The surface this binder covers is mostly helical, with loops alongside, and it offers a mixture of charged groups, hydroxyls and nonpolar side chains. It belongs to a transcriptional repressor from Clostridium senegalense.

Target sequence: MDVCKDLKEKNLKVTKARVSILELLFKSDKCLSANEIWENIRKTLIGIDLSTVYRNLDVLVNKNIIEKDILDNNIYVYSIQEDIHMHTIICERCNKAFEIECPMPKLREYIRLKTGVIITDQCINVKNGICKECNKINEK

Starting minibinder, 71 residues: GITDNIPIEFENGYAYVKIRDYYVDLGKTDDGGIYAKILREEDDDDNPLVEKILPSLEDVLEFIEEWIENQ

This is the structural model for those sequences.
């Protein structure tokens, strides 16, 4: 993921706060609250206040770069917008790469409808498999 | 005035609001006051147009309204 490119494509100024927020959310395996985001990025952006974080989070949500969700305890959390990035699966035999749209939106909806559980994970950790061509060889 | 019907909701002592072409970052201070920063979308977060600490949200909104009207 190229954070600067994503910001420019959405006609957003590249700022230290926006880059730091997006890099943090991209690396995180879970959704983060504004306070969690602030605590992490203030380590490198000295003096950044929480209002600056909220404002930039709202800008990023409105541009569909990140998602905003509410947890059962009424805390808002943020994650990378899953329908704007591709998920790569690599055949472990021939190394051919297959790209799909991130399946997390569909998976979240399915789980919510079936169980009422709200998933806080950002992505599926499925990176390897066996492609159709390589699987035909195994059948013989 | 221009600030009268603007909803402001603080979360963990912080809020922001957009008034016309300006963003206003708000925060509650330890002393019970409110700080305000006024920025445009193109301004750097480190270089606000205005920084002010006032005793109450009402004082801050009055200041913001006066400042914006004089731009």

Every structure and binding outcome here comes from computation, not measurement. The starting design has no reliable placement on the target. It is our first reference, meaning the best design so far, from which each variant is made and against which it is judged.

## Positions 11 and 12

Are E11D and N12H worth making together? Probably, yes: a gain in binding is predicted.

The binder now takes up a defined position. In its loop, Asp11 hydrogen-bonds to target Asn35 and Tyr54 and rests against Leu50 and Tyr54, while binder His12 also hydrogen-bonds to Asn35. The shorter acid may place its carboxylate better, but we cannot divide the credit between the substitutions. This variant becomes the reference.

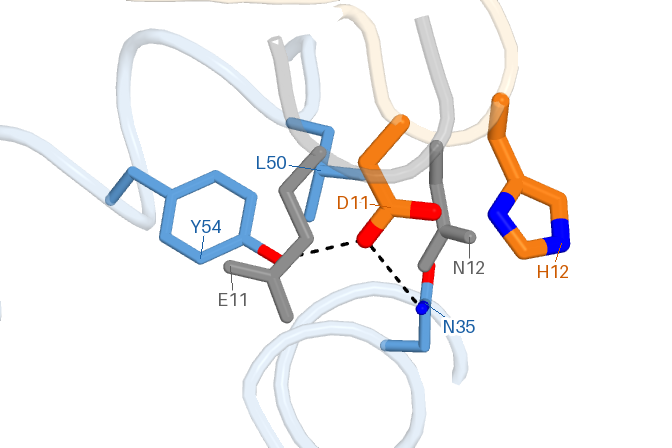
E11D and N12H, with old side chains in gray, new ones in orange, and target Asn35, Leu50 and Tyr54 in blue. Dashes in these pictures mark polar contacts in a single prediction; the text follows the consensus of the predictions, so the two can differ.

## Position 14

Is binding preserved, improved or reduced by Y14M? The prediction is that it is greatly reduced.

Tyr14, on the binder's first strand, lies against target Trp38, Asp49, Leu50 and Ser51. With methionine, no convincing complex emerges. A flexible chain probably cannot replace a broad, rigid ring across this patch, so tyrosine stays.

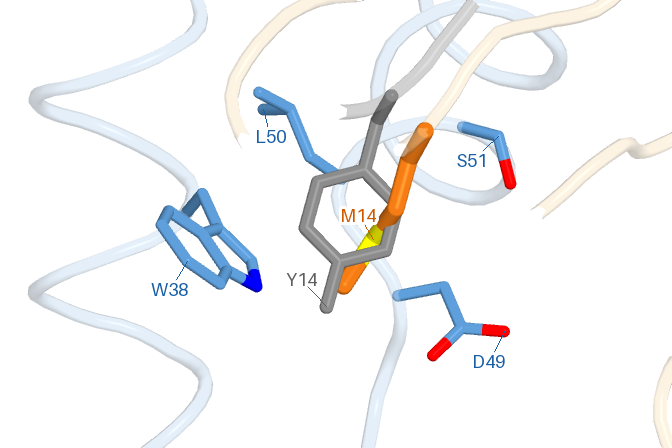
Y14M beside target Trp38, Asp49, Leu50 and Ser51.

## Position 41

True or false: E41K makes this a weaker binder? True, it is predicted to be far weaker.

Binder Glu41 sits in a loop, touching target Leu12 and Val59 and making a backbone hydrogen bond with Arg18. The lysine variant cannot be placed reliably. Reversing the charge near target Arg18 and Lys63 plausibly brings repulsion, and we keep glutamate.

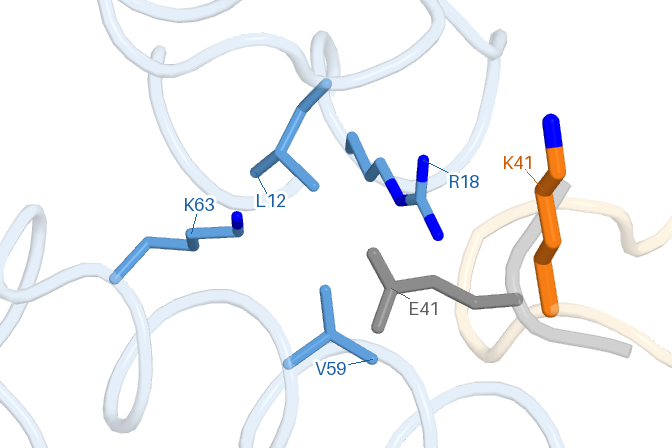
E41K laid onto the reference pose, with target Leu12, Arg18, Val59 and Lys63.

## Position 39

What happens to affinity when L39K is introduced? Computed affinity falls steeply.

Leu39, on the binder's third strand, leans against target Arg55. Lysine would put a positive charge beside that arginine in place of a nonpolar surface, which may explain why the binder no longer settles. The reference is unchanged.

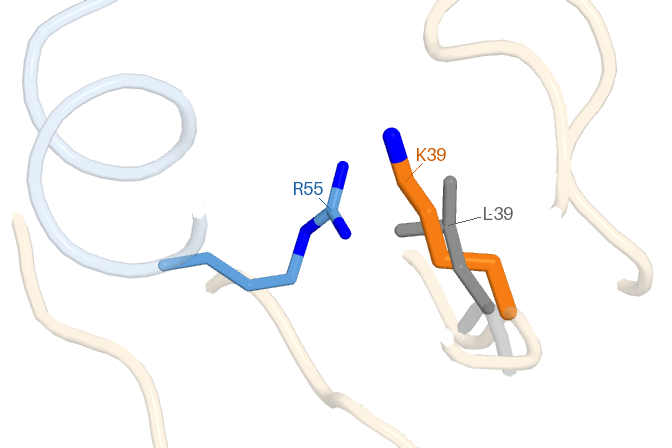
L39K next to target Arg55.

## Positions 12, 14 and 25

Your verdict on H12N, Y14I and D25E? Strongly detrimental to predicted binding.

In the reference, binder His12 bonds to target Asn35, and Tyr14 covers the patch around target Trp38. Asp25, on the binder's second strand, touches target Ser51, hydrogen-bonds to Thr52 and forms a salt bridge with Arg55. The variant has no dependable binding geometry. Losing a ring or lengthening the acid could be responsible, and none of the substitutions is kept.

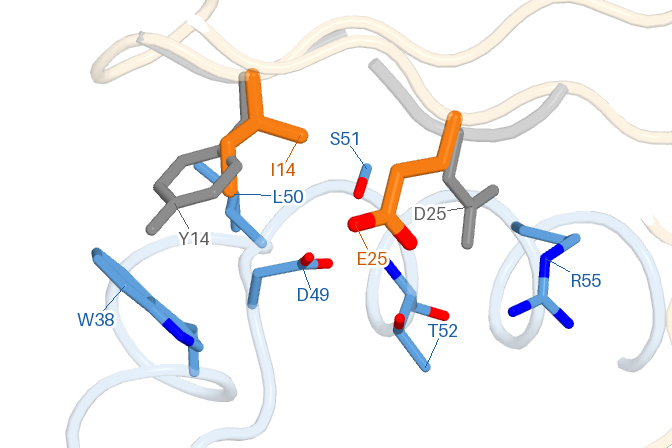
Y14I and D25E laid onto the reference pose, with target Trp38, Asp49, Leu50, Ser51, Thr52 and Arg55.

## Positions 11 and 44

What do D11M and D44S do to the interaction? They are predicted to loosen it severely.

Binder Asp11 hydrogen-bonds to target Asn35 and Tyr54, while Asp44, in another binder loop, pairs with target Lys13. Methionine is a poor hydrogen-bond partner and serine has no charge, so either could explain why the placement becomes uncertain. Both aspartates stay.

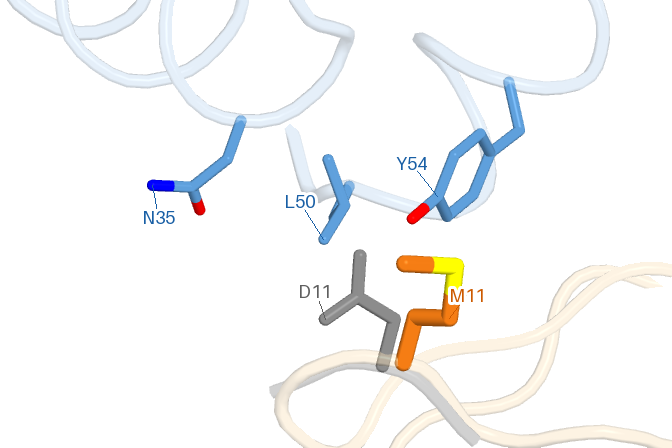
D11M with target Asn35, Leu50 and Tyr54.

## Position 25

Is D25Q worth making? Probably, yes: a large gain in binding is predicted.

Binder Gln25 gives up the salt bridge to target Arg55, yet still lies against Arg55 and Ser51, keeps the hydrogen bond to Thr52 and adds one to Ser51. An amide can both donate and accept hydrogen bonds, which may suit these hydroxyls.

Elsewhere, binder His12 now touches target Trp38, and binder Arg40 and Glu41 gain backbone hydrogen bonds with Arg55, though binder Asp11 loses its packing against target Tyr54. This variant is the new reference.

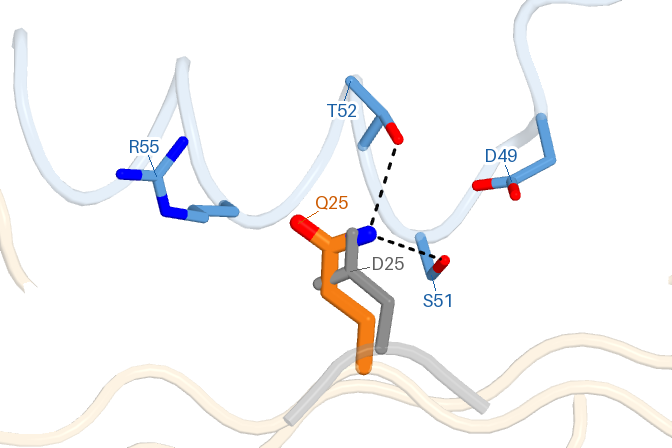
D25Q among target Asp49, Ser51, Thr52 and Arg55.

## Positions 15, 40 and 43

Do A15Q, R40L and D43N preserve, improve or reduce binding? They sharply reduce predicted binding.

Binder Ala15, on the first strand, only grazes target Ser51, while binder loop residues Arg40 and Asp43 make backbone hydrogen bonds with target Arg55. The variant finds no clear position. Glutamine may crowd the interface, or the loop may change shape, but the contacts do not settle the matter. We keep the reference.

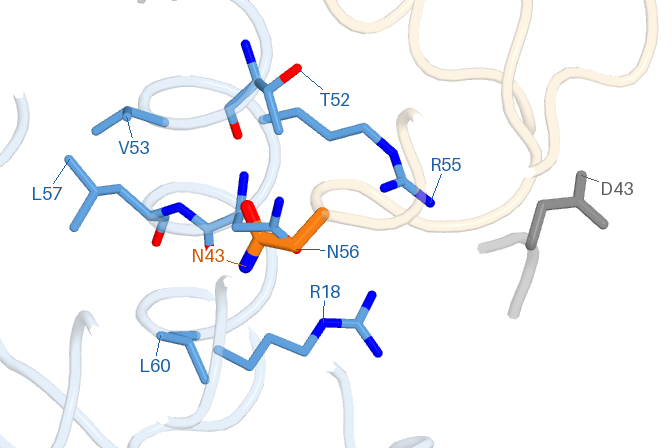
D43N laid onto the reference pose, with target residues including Arg18, Thr52, Arg55 and Asn56.

## Positions 12 and 39

True or false: H12N with L39F weakens binding? True, modelled binding is much weaker.

Here we still have a complex to inspect. Binder His12 engaged target Asn35 and Trp38, whereas Asn12 merely brushes Tyr54. Binder Phe39 rests on target Arg55 as leucine did, but binder Arg40 and Glu41 lose their backbone bonds with that arginine, and Glu41 leaves target Val59. The binder appears to have shifted, and the variant is set aside.

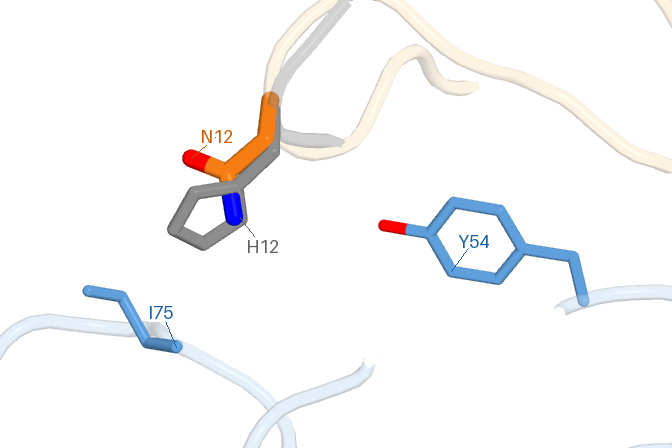
H12N with the old binder laid onto the new pose, showing target Tyr54 and Ile75.

## Positions 11, 12 and 25

What happens to affinity with D11K, H12N and Q25D? It is expected to fall a long way.

In the reference, binder Asp11 and His12 hold target Asn35, and binder Gln25 bonds to target Ser51 and Thr52. No trustworthy arrangement survives the substitutions. Lysine cannot accept hydrogen bonds as aspartate does, making it a reasonable suspect, although it is not tested alone. Nothing is carried forward.

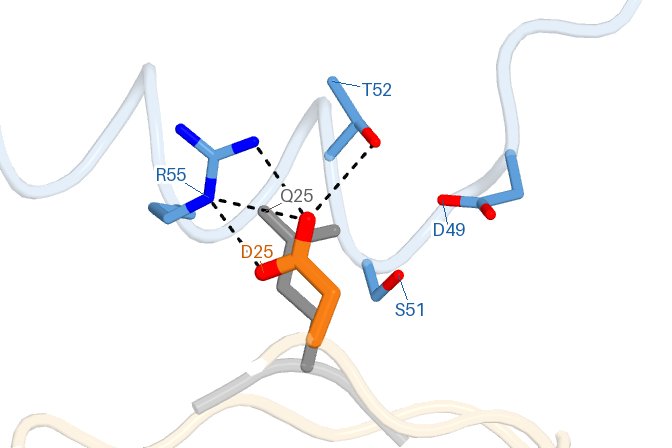
Q25D with target Asp49, Ser51, Thr52 and Arg55.

## Positions 11, 14 and 41

What is the verdict on D11E, Y14L and E41Q? Highly detrimental, according to the prediction.

The binder's acid facing target Asn35 and Tyr54 grows longer, and its ring against target Trp38 disappears. Binder Glu41, which in this reference forms a salt bridge with target Lys63, loses its charge. Any of these might explain why the complex is no longer well defined. The reference stands.

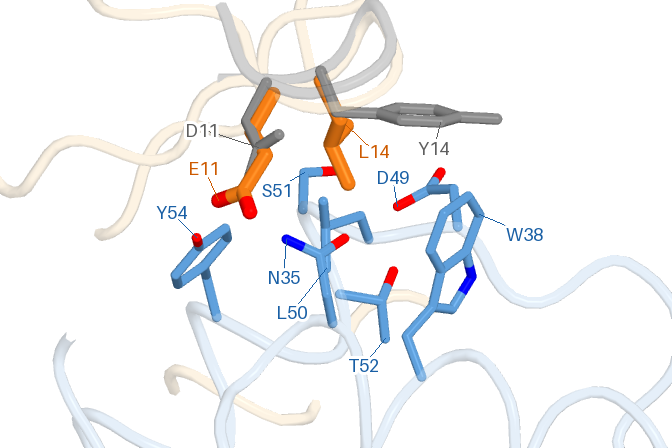
Y14L and D11E laid onto the reference pose, with target residues including Asn35, Trp38, Leu50 and Tyr54.

## Positions 12, 25 and 39

What do H12N, Q25D and L39F do to the interaction? They tighten the modelled interaction.

Binder Asn12 keeps histidine's contacts with target Asn35 and Trp38. Binder Asp25 trades the hydrogen bond to target Ser51 for the salt bridge with Arg55, and binder Phe39 lies against the same arginine. New hydrogen bonds join binder Tyr14 to target Asp49 and binder Tyr35 to target Ser51, while binder Arg40, Glu41 and Asp43 lose their backbone bonds with Arg55.

Recall that H12N and L39F fared badly with Gln25. Only position 25 separates that variant from this one, so aspartate is preferred here, although glutamine was preferred alongside His12 and Leu39. All three substitutions enter the reference.

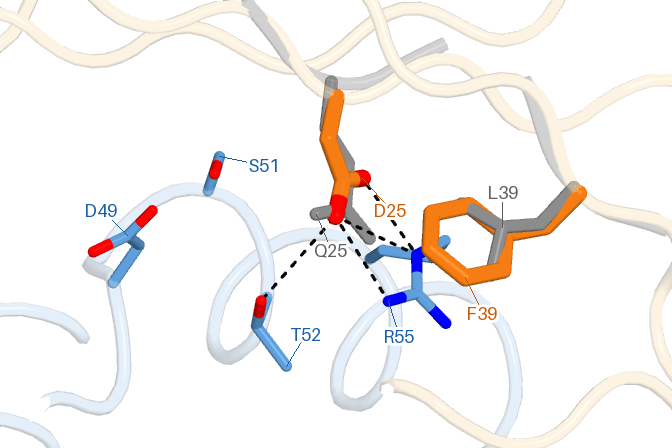
Q25D and L39F with target Asp49, Ser51, Thr52 and Arg55.

## Positions 14, 25 and 45

Would Y14F, D25E and D45L be worthwhile? Probably not; binding is predicted to fall heavily.

Phenylalanine lacks the hydroxyl that binder Tyr14 can offer target Asp49, and glutamate lengthens the acid facing target Arg55. Binder loop residue Asp45 touches target Thr52, hydrogen-bonds to Asn56 and pairs with Arg55, and leucine cannot supply those polar interactions. Each change may contribute to the loss of a clear placement, and none is kept.

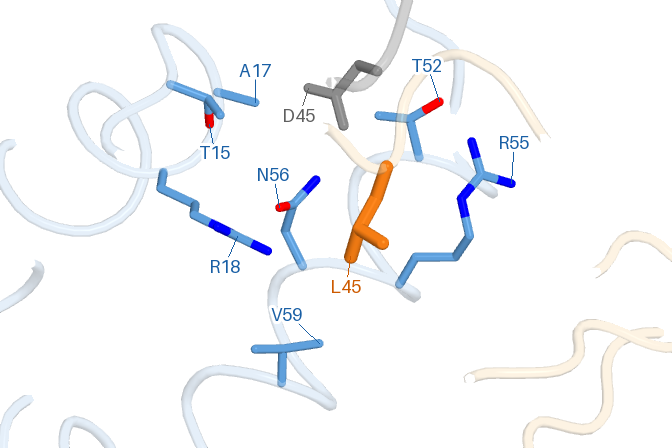
D45L with target residues including Arg18, Thr52, Arg55 and Asn56.

## Positions 35 and 39

After Y35I and F39W, is binding preserved, improved or reduced? Much reduced, the computation says.

Both positions lie on the binder's third strand. Tyr35 hydrogen-bonds to target Asp49 and Ser51, which an isoleucine side chain cannot do, and tryptophan may be too bulky where Phe39 meets target Arg55. The variant's position on the target is unresolved, and we keep the reference.

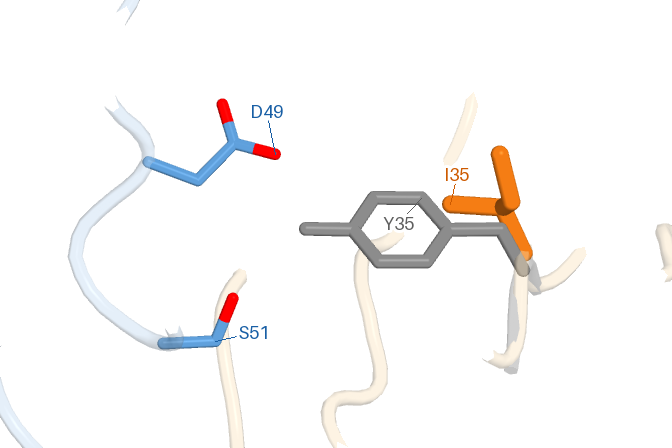
Y35I laid onto the reference pose, beside target Asp49 and Ser51.

## Positions 39, 41 and 44

True or false: F39W, E41L and D44E give a weaker binder? True, and by a wide predicted margin.

The binder's ring against target Arg55 grows, its Glu41 loses the charge that pairs with target Lys63, and its acid facing target Lys13 lengthens. No reliable complex remains to tell us which matters most, so the variant is dropped.

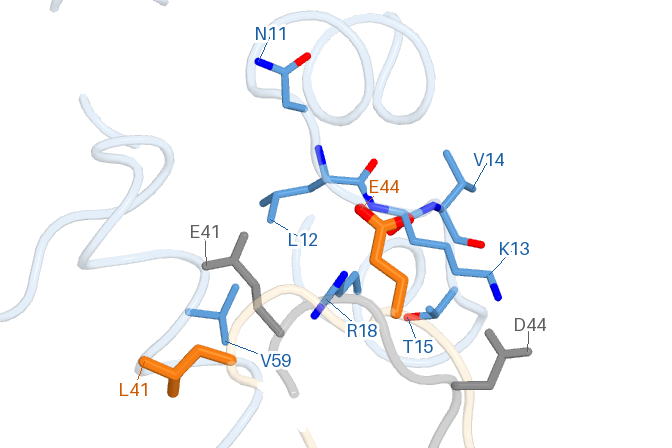
D44E and E41L laid onto the reference pose, with target residues including Leu12, Lys13, Arg18 and Val59.

## Positions 12, 39 and 41

Where does affinity go with N12D, F39I and E41L? Predicted affinity drops sharply.

Binder Asn12, beside target Asn35 and Trp38, becomes charged. A branched side chain replaces the ring on target Arg55, and leucine, though plausible against target Leu12 and Val59, cannot pair with Lys63. The binder has no settled placement, perhaps for several of these reasons, and the reference holds.

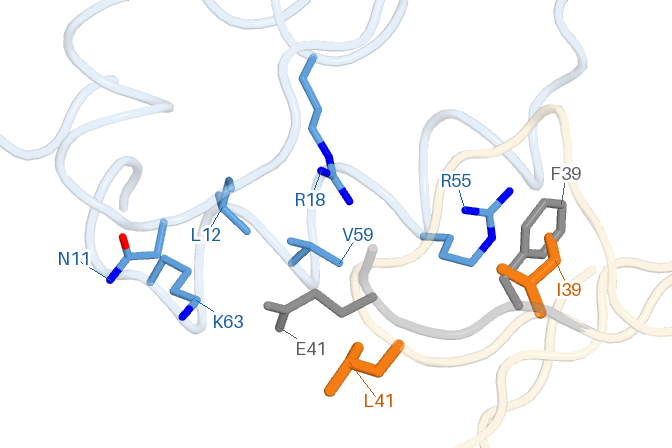
E41L and F39I with target Asn11, Leu12, Arg18, Arg55, Val59 and Lys63.

## Position 25 again

And the verdict on D25E alone? Severely detrimental to computed binding.

Binder Asp25 fits against target Ser51, hydrogen-bonds to Thr52 and pairs with Arg55. Glutamate keeps the charge, yet gives no convincing complex. Length alone is an incomplete explanation, since the similarly long glutamine helped in an earlier setting. More likely, a charged group here needs precise positioning. Aspartate stays.

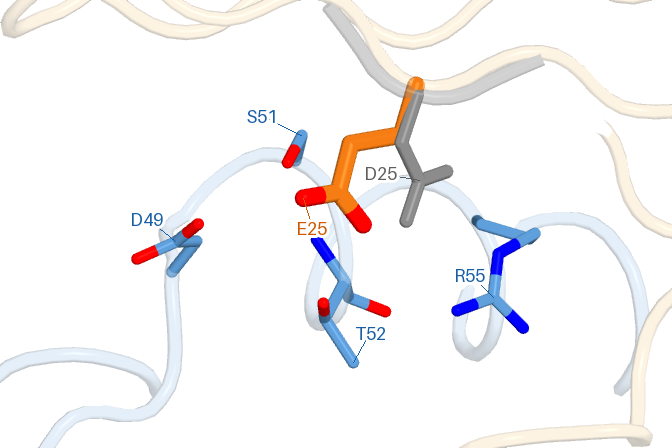
D25E laid onto the reference pose, with target Asp49, Ser51, Thr52 and Arg55.

## What the target wants

The best design overall is the variant made by H12N, Q25D and L39F: GITDNIPIEFDNGYAYVKIRDYYVDLGKTDDGGIYAKIFREEDDDDNPLVEKILPSLEDVLEFIEEWIENQ

It is predicted to bind far better than the starting design, with a confidently modelled interface. Because positions 12 and 25 return to their original residues, its only net substitutions are E11D and L39F.

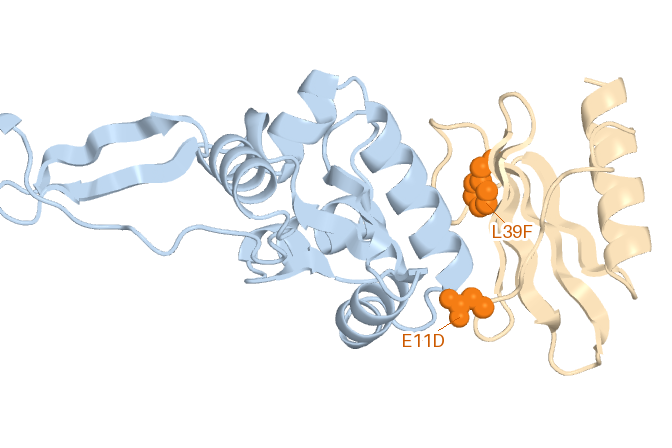
The final complex, with the target in pale blue, the binder in pale orange and the side chains changed by E11D and L39F as orange spheres.

So what do the predictions favor? First, a binder that surrounds target Arg55 with short acids and rings. Binder Asp25 and Asp45 supply salt bridges, while Tyr16, Tyr23 and Phe39 supply packing, although those tyrosines are never varied.

Second, they favor tyrosines at binder positions 14 and 35, with Tyr14 covering the patch around target Trp38 and both hydrogen-bonding to Asp49. Nearby, binder Asp11 engages target Asn35 and Tyr54, supported by asparagine or histidine at position 12. Third, they favor binder loop acids, Glu41 and Asp44, facing target Lys63 and Lys13.

Single substitutions argue against lysine at binder positions 39 and 41, methionine at 14 and glutamate at 25; the other losses come from combinations and are harder to assign. Finally, the predictions favor choosing binder positions 12, 25 and 39 together: Gln25 suits His12 with Leu39, while Asp25 suits Asn12 with Phe39.